# Substitutions in a minibinder against YtcD

The target is the putative HTH-type transcriptional regulator YtcD from Streptomyces.

Target sequence: MAHRRHDPNVCGVTAAIAVIEGKWKTTLLWLLESGPHRPAELRRKAPGLTEKVLTQALREMEADGLVDRRVYDVLPLKTEYALTAFGRELAEALSPLSDWGHRRLDRLAGPEAAVRTAS

Starting 90-residue binder: SEERKKLIKELNELKKQLKKKYEAFKKKYGVSKDIEKFVNMIINFPDGGDYYELEFVLDMLFDELEGNPELYKEIKDLLVKIQIIALKLQ

Predicted starting complex, target first:
């Protein structure tokens, strides 16, 4: 695949990192991989995520084209967020990085992780 | 705009009605910490604030009310009216 190296101020990895910066956007991408979620479902599945932070993260992800906001015409009104095709591509591109991160966490957890790595 | 001002005025009247019903219910029966948090966020929501955030708080309150059907029955109609106004003000 051709690299985007003709622009000396933009690295593709740096551009990708910019859209997922912060604690919660990668977590939200992973949660949304399983399907559409209401905001309350996302908050419950991400302990420590505040309403204000969730709102801002989803707004930014929508602006970056990673998620779609769906409003259903029922009462009470129901809103869900789902990955766009572009958002799903990003989530998939992050999978090897997630695997590396989990292996690092396993190394910090001690001998059990080291035994599994040796086999 | 005059339409936006009318909506904000209507919202503030609904917040007053919500506060009255909520406080009476809370005094008599008590409520969970999360319900109190979200109701207070709605009641205290500022004029001209981020109505997108208000919509999220309403979604979270509706979710918490699944565990308190008696309070839900008391305030559902007010919350739905507030929800509709929040969408119009976005």
């Amino acid at each position: 695949m051709a690299h985007r190296r003709h622009d000396p101020n933009v690295c593709g990895v740096t551009a990708a990192i910019a859209v997922i910066e912060g604690k919660w956007k990668t977590t939200l991408l992973w949660l949304l991989e399983s399907g559409p979620h209401r905001p309350a479902e996302l908050r419950r599945k991400a302990p420590g995520l505040t309403e204000k932070v969730l709102t801002q993260a989803l707004r930014e992800m929508e602006a970056d084209g990673l998620v779609d906001r769906r409003v259903y015409d029922v009462l009470p009104l129901k809103t869900e967020y789902a990955l766009t095709a572009f958002g799903r591509e990003l989530a998939e591109a992050l999978s090897p990085l997630s695997d590396w991160g989990h292996r690092r966490l396993d190394r910090l957890a001690g001998p059990e992780a080291a035994v599994r790595t040796a086999s | 705009s005059e339409e936006r001002k009318k909506l904000i005025k209507e919202l503030n009247e609904l917040k007053k009605q919500l506060k009255k019903k909520y406080e009476a219910f809370k005094k008599k029966y008590g409520v969970s910490k999360d319900i109190e948090k979200f109701v207070n966020m709605i009641i205290n929501f500022p004029d001209g604030g981020d109505y997108y955030e208000l919509e999220f708080v309403l979604d979270m309150l509706f979710d918490e009310l699944e565990g308190n059907p008696e309070l839900y029955k008391e305030i559902k109609d007010l919350l739905v009216k507030i929800q509709i106004i929040a969408l119009k003000l976005q």

All structures and binding effects here come from computation rather than measurement.

## M to E at position 60

Let's talk about M to E at position 60. It hurts predicted binding. In binder helix 3, M60 rests against the target's A40, R43 and E51. Glutamate gains a salt bridge to R43 but loses the E51 contact, apparently a poor trade here. The starting design remains the running best.

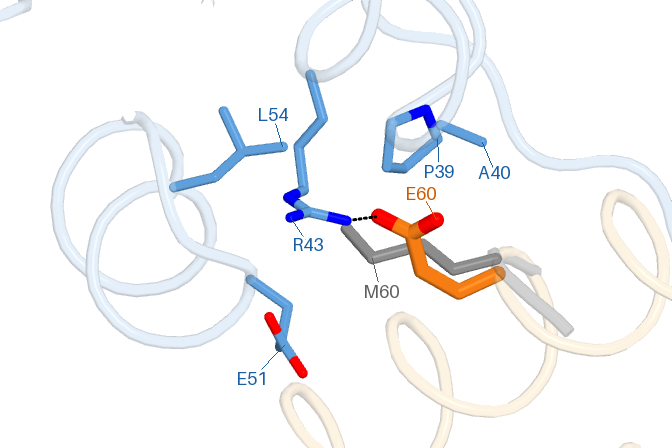
M to E at position 60 near target A40, R43 and E51, with the old side chain gray, the new one orange and target residues blue. Here and below, any dashes link polar atoms that lie close in one sampled model; the description keeps to bonds found in a majority of the models.

## K to R at position 37

Binding-wise, the mutant with K to R at position 37 is predicted to be unchanged. Both side chains reach from helix 2 to form a salt bridge with target E51, and both sit near the like-charged R43. Lysine stays.

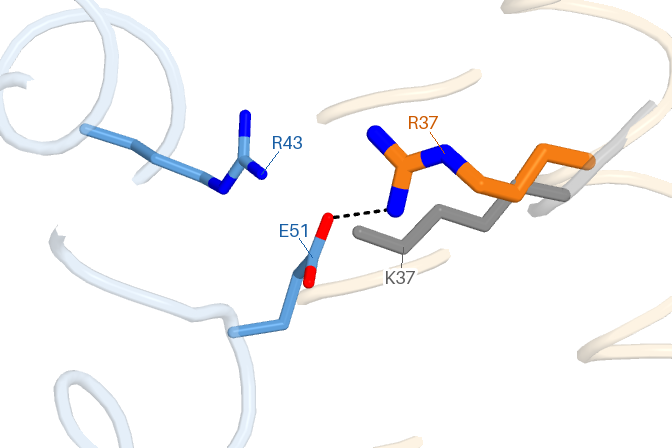
K to R at position 37, with target R43 and E51.

## D to N at position 50, E to D at position 55

Predicted binding verdict for D to N at position 50 plus E to D at position 55: worsened. Neutral asparagine gives up the binder loop's salt bridge to target R59. The shorter D55 still pairs with target R69 but loses the hydrogen bond to T79. Either loss could matter, and neither substitution is kept.

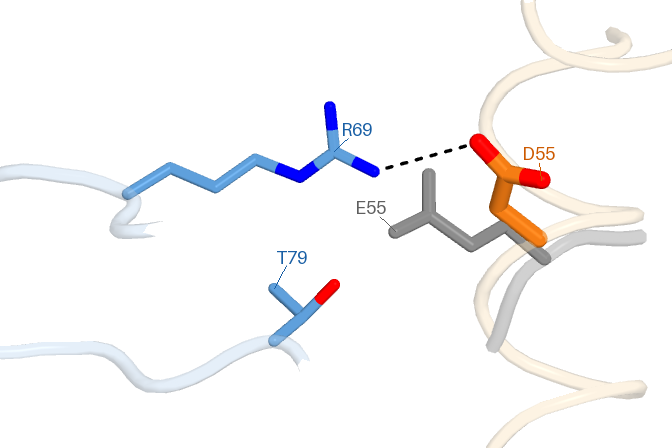
E to D at position 55, with target R69 and T79.

## E to D at position 64

E to D at position 64 likely leaves the binder as potent as the running best in predicted binding. This helix 3 glutamate has no lasting target contact, and aspartate only grazes target R43. Binder D59 rearranges its hydrogen bonds without apparent benefit, so E64 stays.

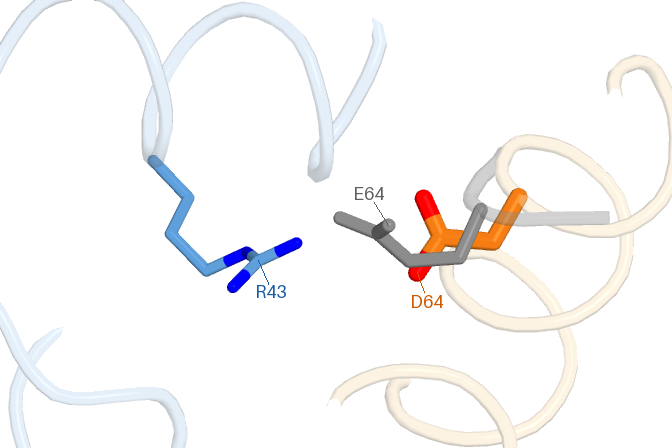
E to D at position 64, with target R43.

## F to L at position 38, D to K at position 63

Next up is F to L at position 38 with D to K at position 63, and the result is a far looser predicted binder than the running best. Originally, F38 touches target E51, while D63 forms salt bridges with target R38 and R44. The mutant cannot be placed reliably on the target. Lysine repelling those arginines is a plausible cause, though untested alone. Both are dropped.

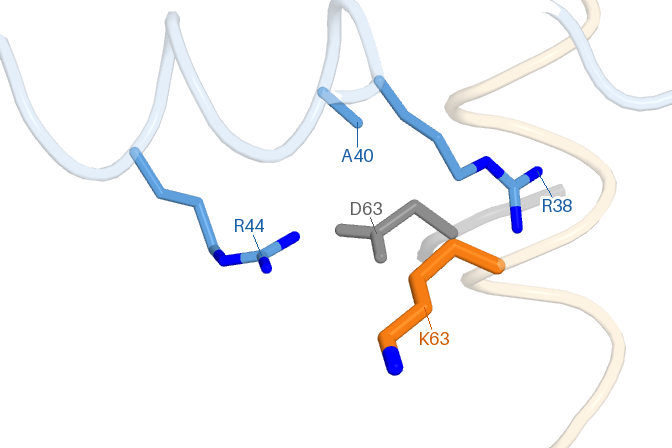
D to K at position 63, with target R38, A40 and R44.

## E to A at position 55

When E to A at position 55 is introduced, predicted binding is essentially unchanged. Alanine loses both the salt bridge to target R69 and the hydrogen bond to T79, so these look dispensable. That casts suspicion on position 50 in the earlier pair, although aspartate at 55 could have its own cost. E55 stays.

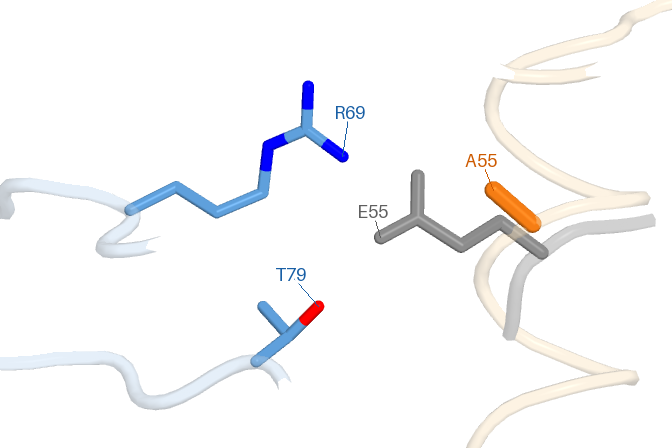
E to A at position 55, with target R69 and T79.

## E to D at position 53, Y to F at position 72

Let's talk about E to D at position 53 with Y to F at position 72. Together they don't change predicted binding. D53 turns a glancing contact with target R59 into a salt bridge, and either ring at 72, in helix 4, merely brushes target P76. Losses elsewhere, including binder F56 against target Y81, may offset the gain. Neither is kept.

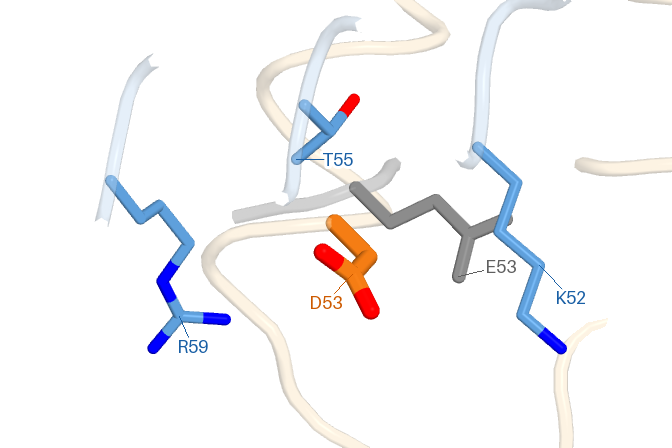
E to D at position 53, with target K52, T55 and R59.

## F to I at position 38, F to E at position 62

Binding-wise, the mutant with F to I at position 38 and F to E at position 62 is predicted to be impaired. Isoleucine loses touch with target E51, and binder K37 loses its salt bridge there too. E62 still meets target P76 and adds a salt bridge to target R38, but an acid probably covers proline less well than a ring does. The blame can't be divided, and both phenylalanines stay.

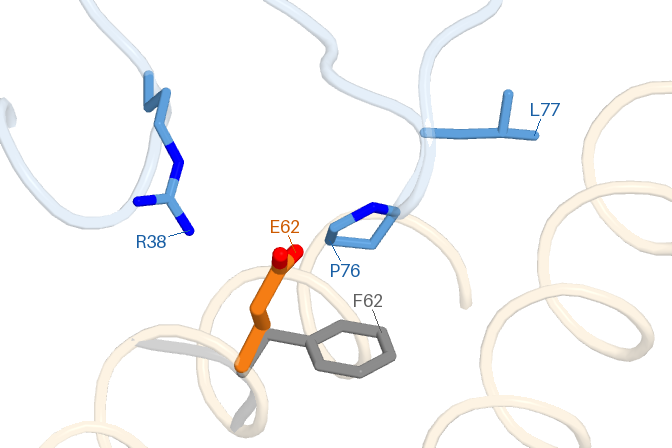
F to E at position 62, with target R38, P76 and L77.

## F to L at position 56

Predicted binding verdict for F to L at position 56: improved. From helix 3, phenylalanine presses against target P39, L54, T55, L58 and Y81. Leucine keeps only P39 and T55, while binder D59 gains packing and a backbone hydrogen bond with target R38. Perhaps the smaller hydrophobe lets the helix settle better. This becomes the running best.

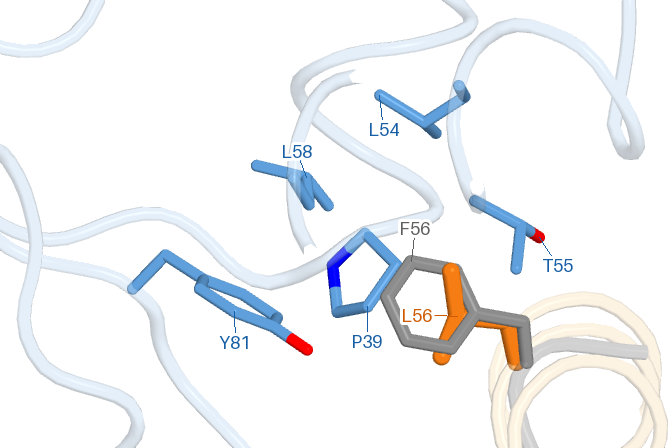
F to L at position 56, with target P39, L54, T55, L58 and Y81.

## K to E at position 73

K to E at position 73 is expected to leave the binder just as potent at binding as the running best. Neither side chain at this helix 4 position holds a contact with the target, which probably explains why reversing the charge does so little. K73 stays.

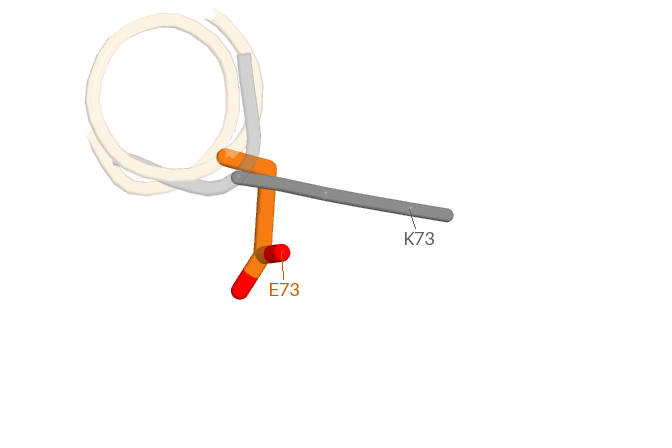
K to E at position 73, with no target residue close enough to draw.

## D to W at position 59, Q to W at position 90

Next up is D to W at position 59 with Q to W at position 90, giving a far looser predicted binder than the running best. D59 nestles against target R38, P39 and A40, using a salt bridge and hydrogen bonds, while the terminal Q90 hydrogen-bonds to target R69. With the tryptophans, no trustworthy complex emerges. Crowding at 59 is plausible but not isolated, and both are dropped.

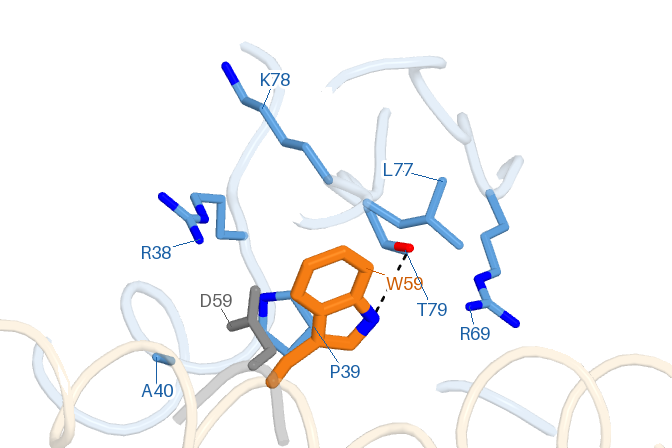
D to W at position 59, with target residues including R38, P39 and A40.

## Y to R at position 52

When Y to R at position 52 is introduced, predicted binding is improved. This helix 3 tyrosine lies against target T55, R59 and R69 and hydrogen-bonds to Y81. Arginine keeps the T55 and R69 contacts and forms a salt bridge with target E62. That pairing, with new packing by binder L56, V57 and Q83, seems to outweigh the positive charges of R59 and R69 nearby. R52 joins the running best.

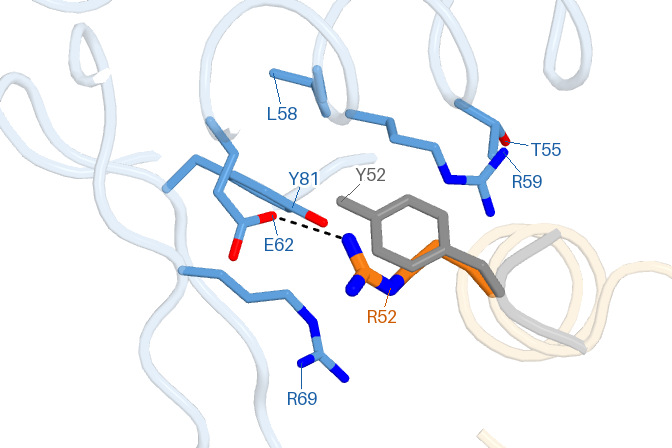
Y to R at position 52, with target T55, R59, E62, R69 and Y81.

## I to L at position 84

Let's talk about I to L at position 84. It doesn't change predicted binding. Isoleucine in helix 4 only skims the target's loop residues L75 and L77. Leucine sits more fully against both, yet the extra hydrophobic contact brings no evident gain, so I84 stays.

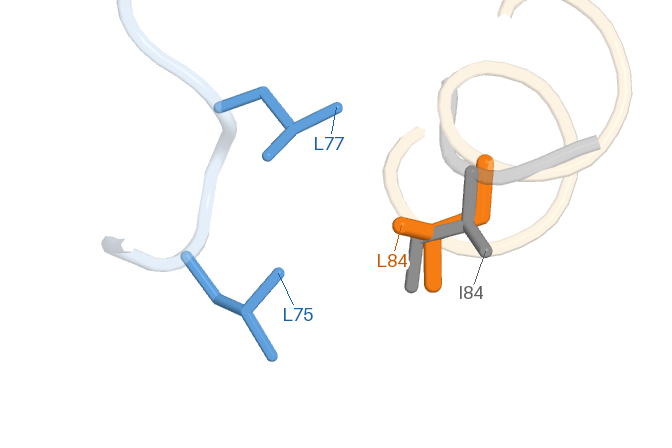
I to L at position 84, with target L75 and L77.

## D to S at position 59

Binding-wise, the mutant with D to S at position 59 is predicted to be impaired. Serine hydrogen-bonds to target R38 but gives up the salt bridge and the contacts with P39 and A40. Binder R52 and L56 also come away from target T55. In this sequence those losses appear to matter, and D59 stays.

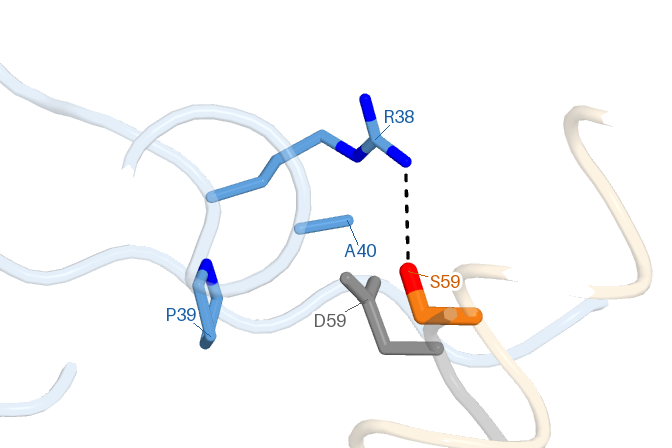
D to S at position 59, with target R38, P39 and A40.

## M to E at position 60, I to L at position 84

Predicted binding verdict for M to E at position 60 plus I to L at position 84: steady. E60 again pairs with target R43, at the price of sitting near the like-charged E51, while L84 leans on target L77. The earlier penalty for E60 is absent, but both the background and the accompanying substitution differ. Neither is kept.

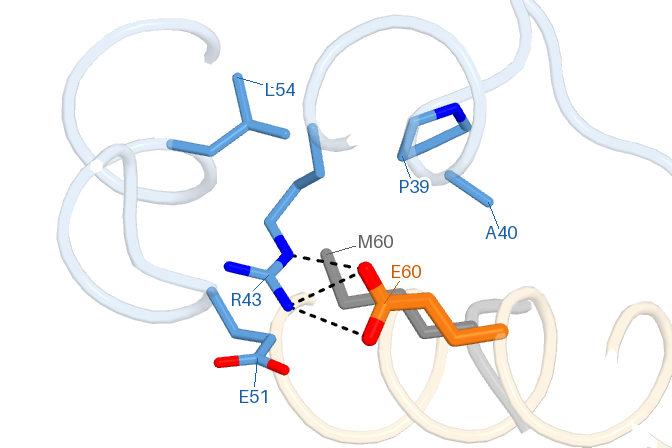
M to E at position 60, with target A40, R43 and E51.

## K to R at position 37, M to E at position 60

K to R at position 37 with M to E at position 60 is predicted to render the binder more potent than the running best. R37 preserves the salt bridge to target E51. E60 pairs with target R43 and, like methionine, lies against A40 and E51. The binder now offers an opposite charge to both R43 and E51, which may help. Still, neither substitution helped alone in the starting design, so the credit goes to the pair in this background. Both are carried forward.

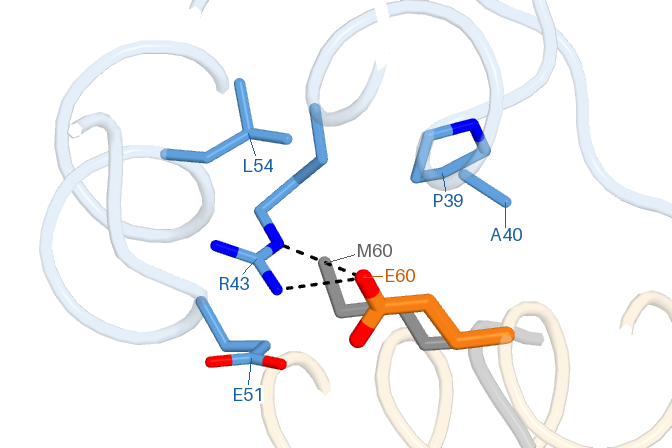
M to E at position 60, with target P39, A40, R43, E51 and L54.

## D to Q at position 50, E to V at position 60

Next up is D to Q at position 50 with E to V at position 60, yielding a looser predicted binder than the running best. Q50 still touches target R59, and V60 touches target A40 and R43, but both salt bridges vanish. Binder D63 also loses its bridge to target R38. Removing acids probably suits this arginine-rich surface poorly, and both are dropped.

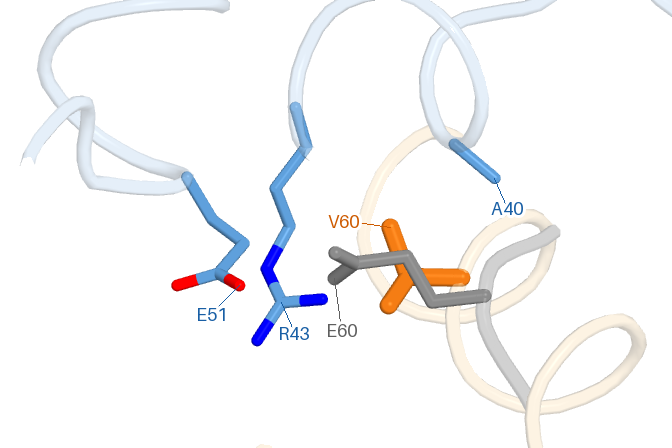
E to V at position 60, with target A40, R43 and E51.

## L to N at position 56, E to M at position 60

When L to N at position 56 and E to M at position 60 are introduced, predicted binding is weakened. Asparagine keeps target P39 and hydrogen-bonds to T55, but leaves E51 and L54. Methionine restores broad packing without the salt bridge to target R43. A polar group in a greasy spot or the lost charge could be responsible. L56 and E60 stay.

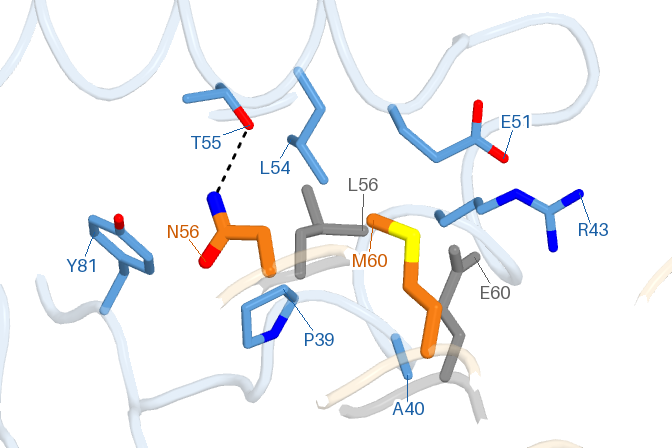
L to N at position 56 and E to M at position 60, with target residues including P39, R43, E51 and T55.

## L to V at position 58, D to S at position 59

Let's talk about L to V at position 58 with D to S at position 59. Together they help predicted binding. Neither residue at 58 engages the target, and serine trades aspartate's salt bridge and hydrogen bond for faint contact with target R38 and A40. Binder R52 gains packing against target R59, and L56 against A40. The contacts don't really explain the gain, especially as serine alone hurt in an earlier background. Both are carried forward.

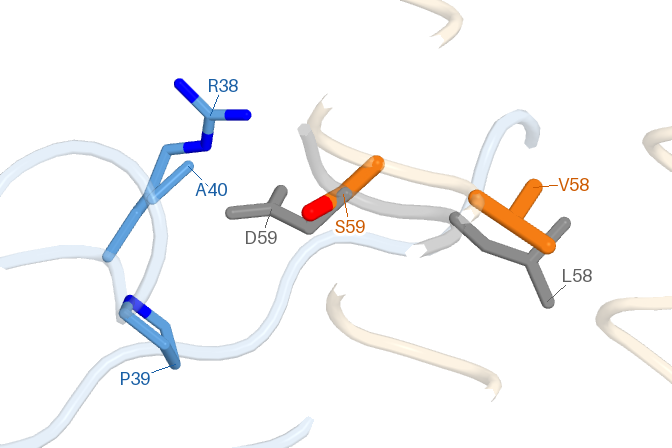
L to V at position 58 and D to S at position 59, with target R38, P39 and A40.

## What the target wants from a binder

That last mutant is the best overall, with a confidently modelled interface and far better predicted binding than the start. It carries R37, R52, L56, V58, S59 and E60.

Final sequence: SEERKKLIKELNELKKQLKKKYEAFKKKYGVSKDIERFVNMIINFPDGGDYRELELVVSELFDELEGNPELYKEIKDLLVKIQIIALKLQ

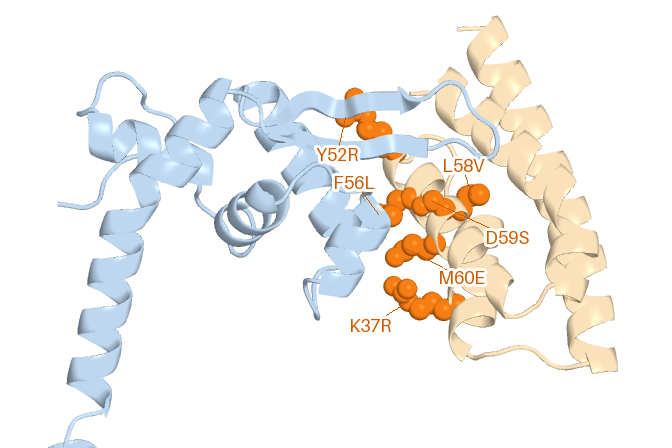
The final complex, with the target pale blue, the binder pale orange and side chains that differ from the start as orange spheres.

The predictions favor a binder whose helix 3 carries most of the interface. The clearest individual gains come from arginine at 52, reaching target E62, and leucine at 56, a medium-sized hydrophobe against target P39.

They also favor acids facing the target's arginines: D50 toward R59, E60 toward R43, and D63 toward R38 and R44. That evidence comes from paired substitutions, and E60 pays off only alongside binder R37, which pairs with target E51. Position 59 takes aspartate or, in the final context with V58, serine. Binder F62, V80, I84 and L87 supply hydrophobic cover for the target's L75 to L77 loop, while positions 55, 64 and 73 tolerate some change.

The combinations to avoid, according to the predictions, include those that put lysine at 63, tryptophans at 59 and 90, or asparagine at 56, and those that remove the acid at 50 or the ring at 38. An extra salt bridge does not guarantee a predicted gain, and a substitution is worth retesting once its neighbours have changed.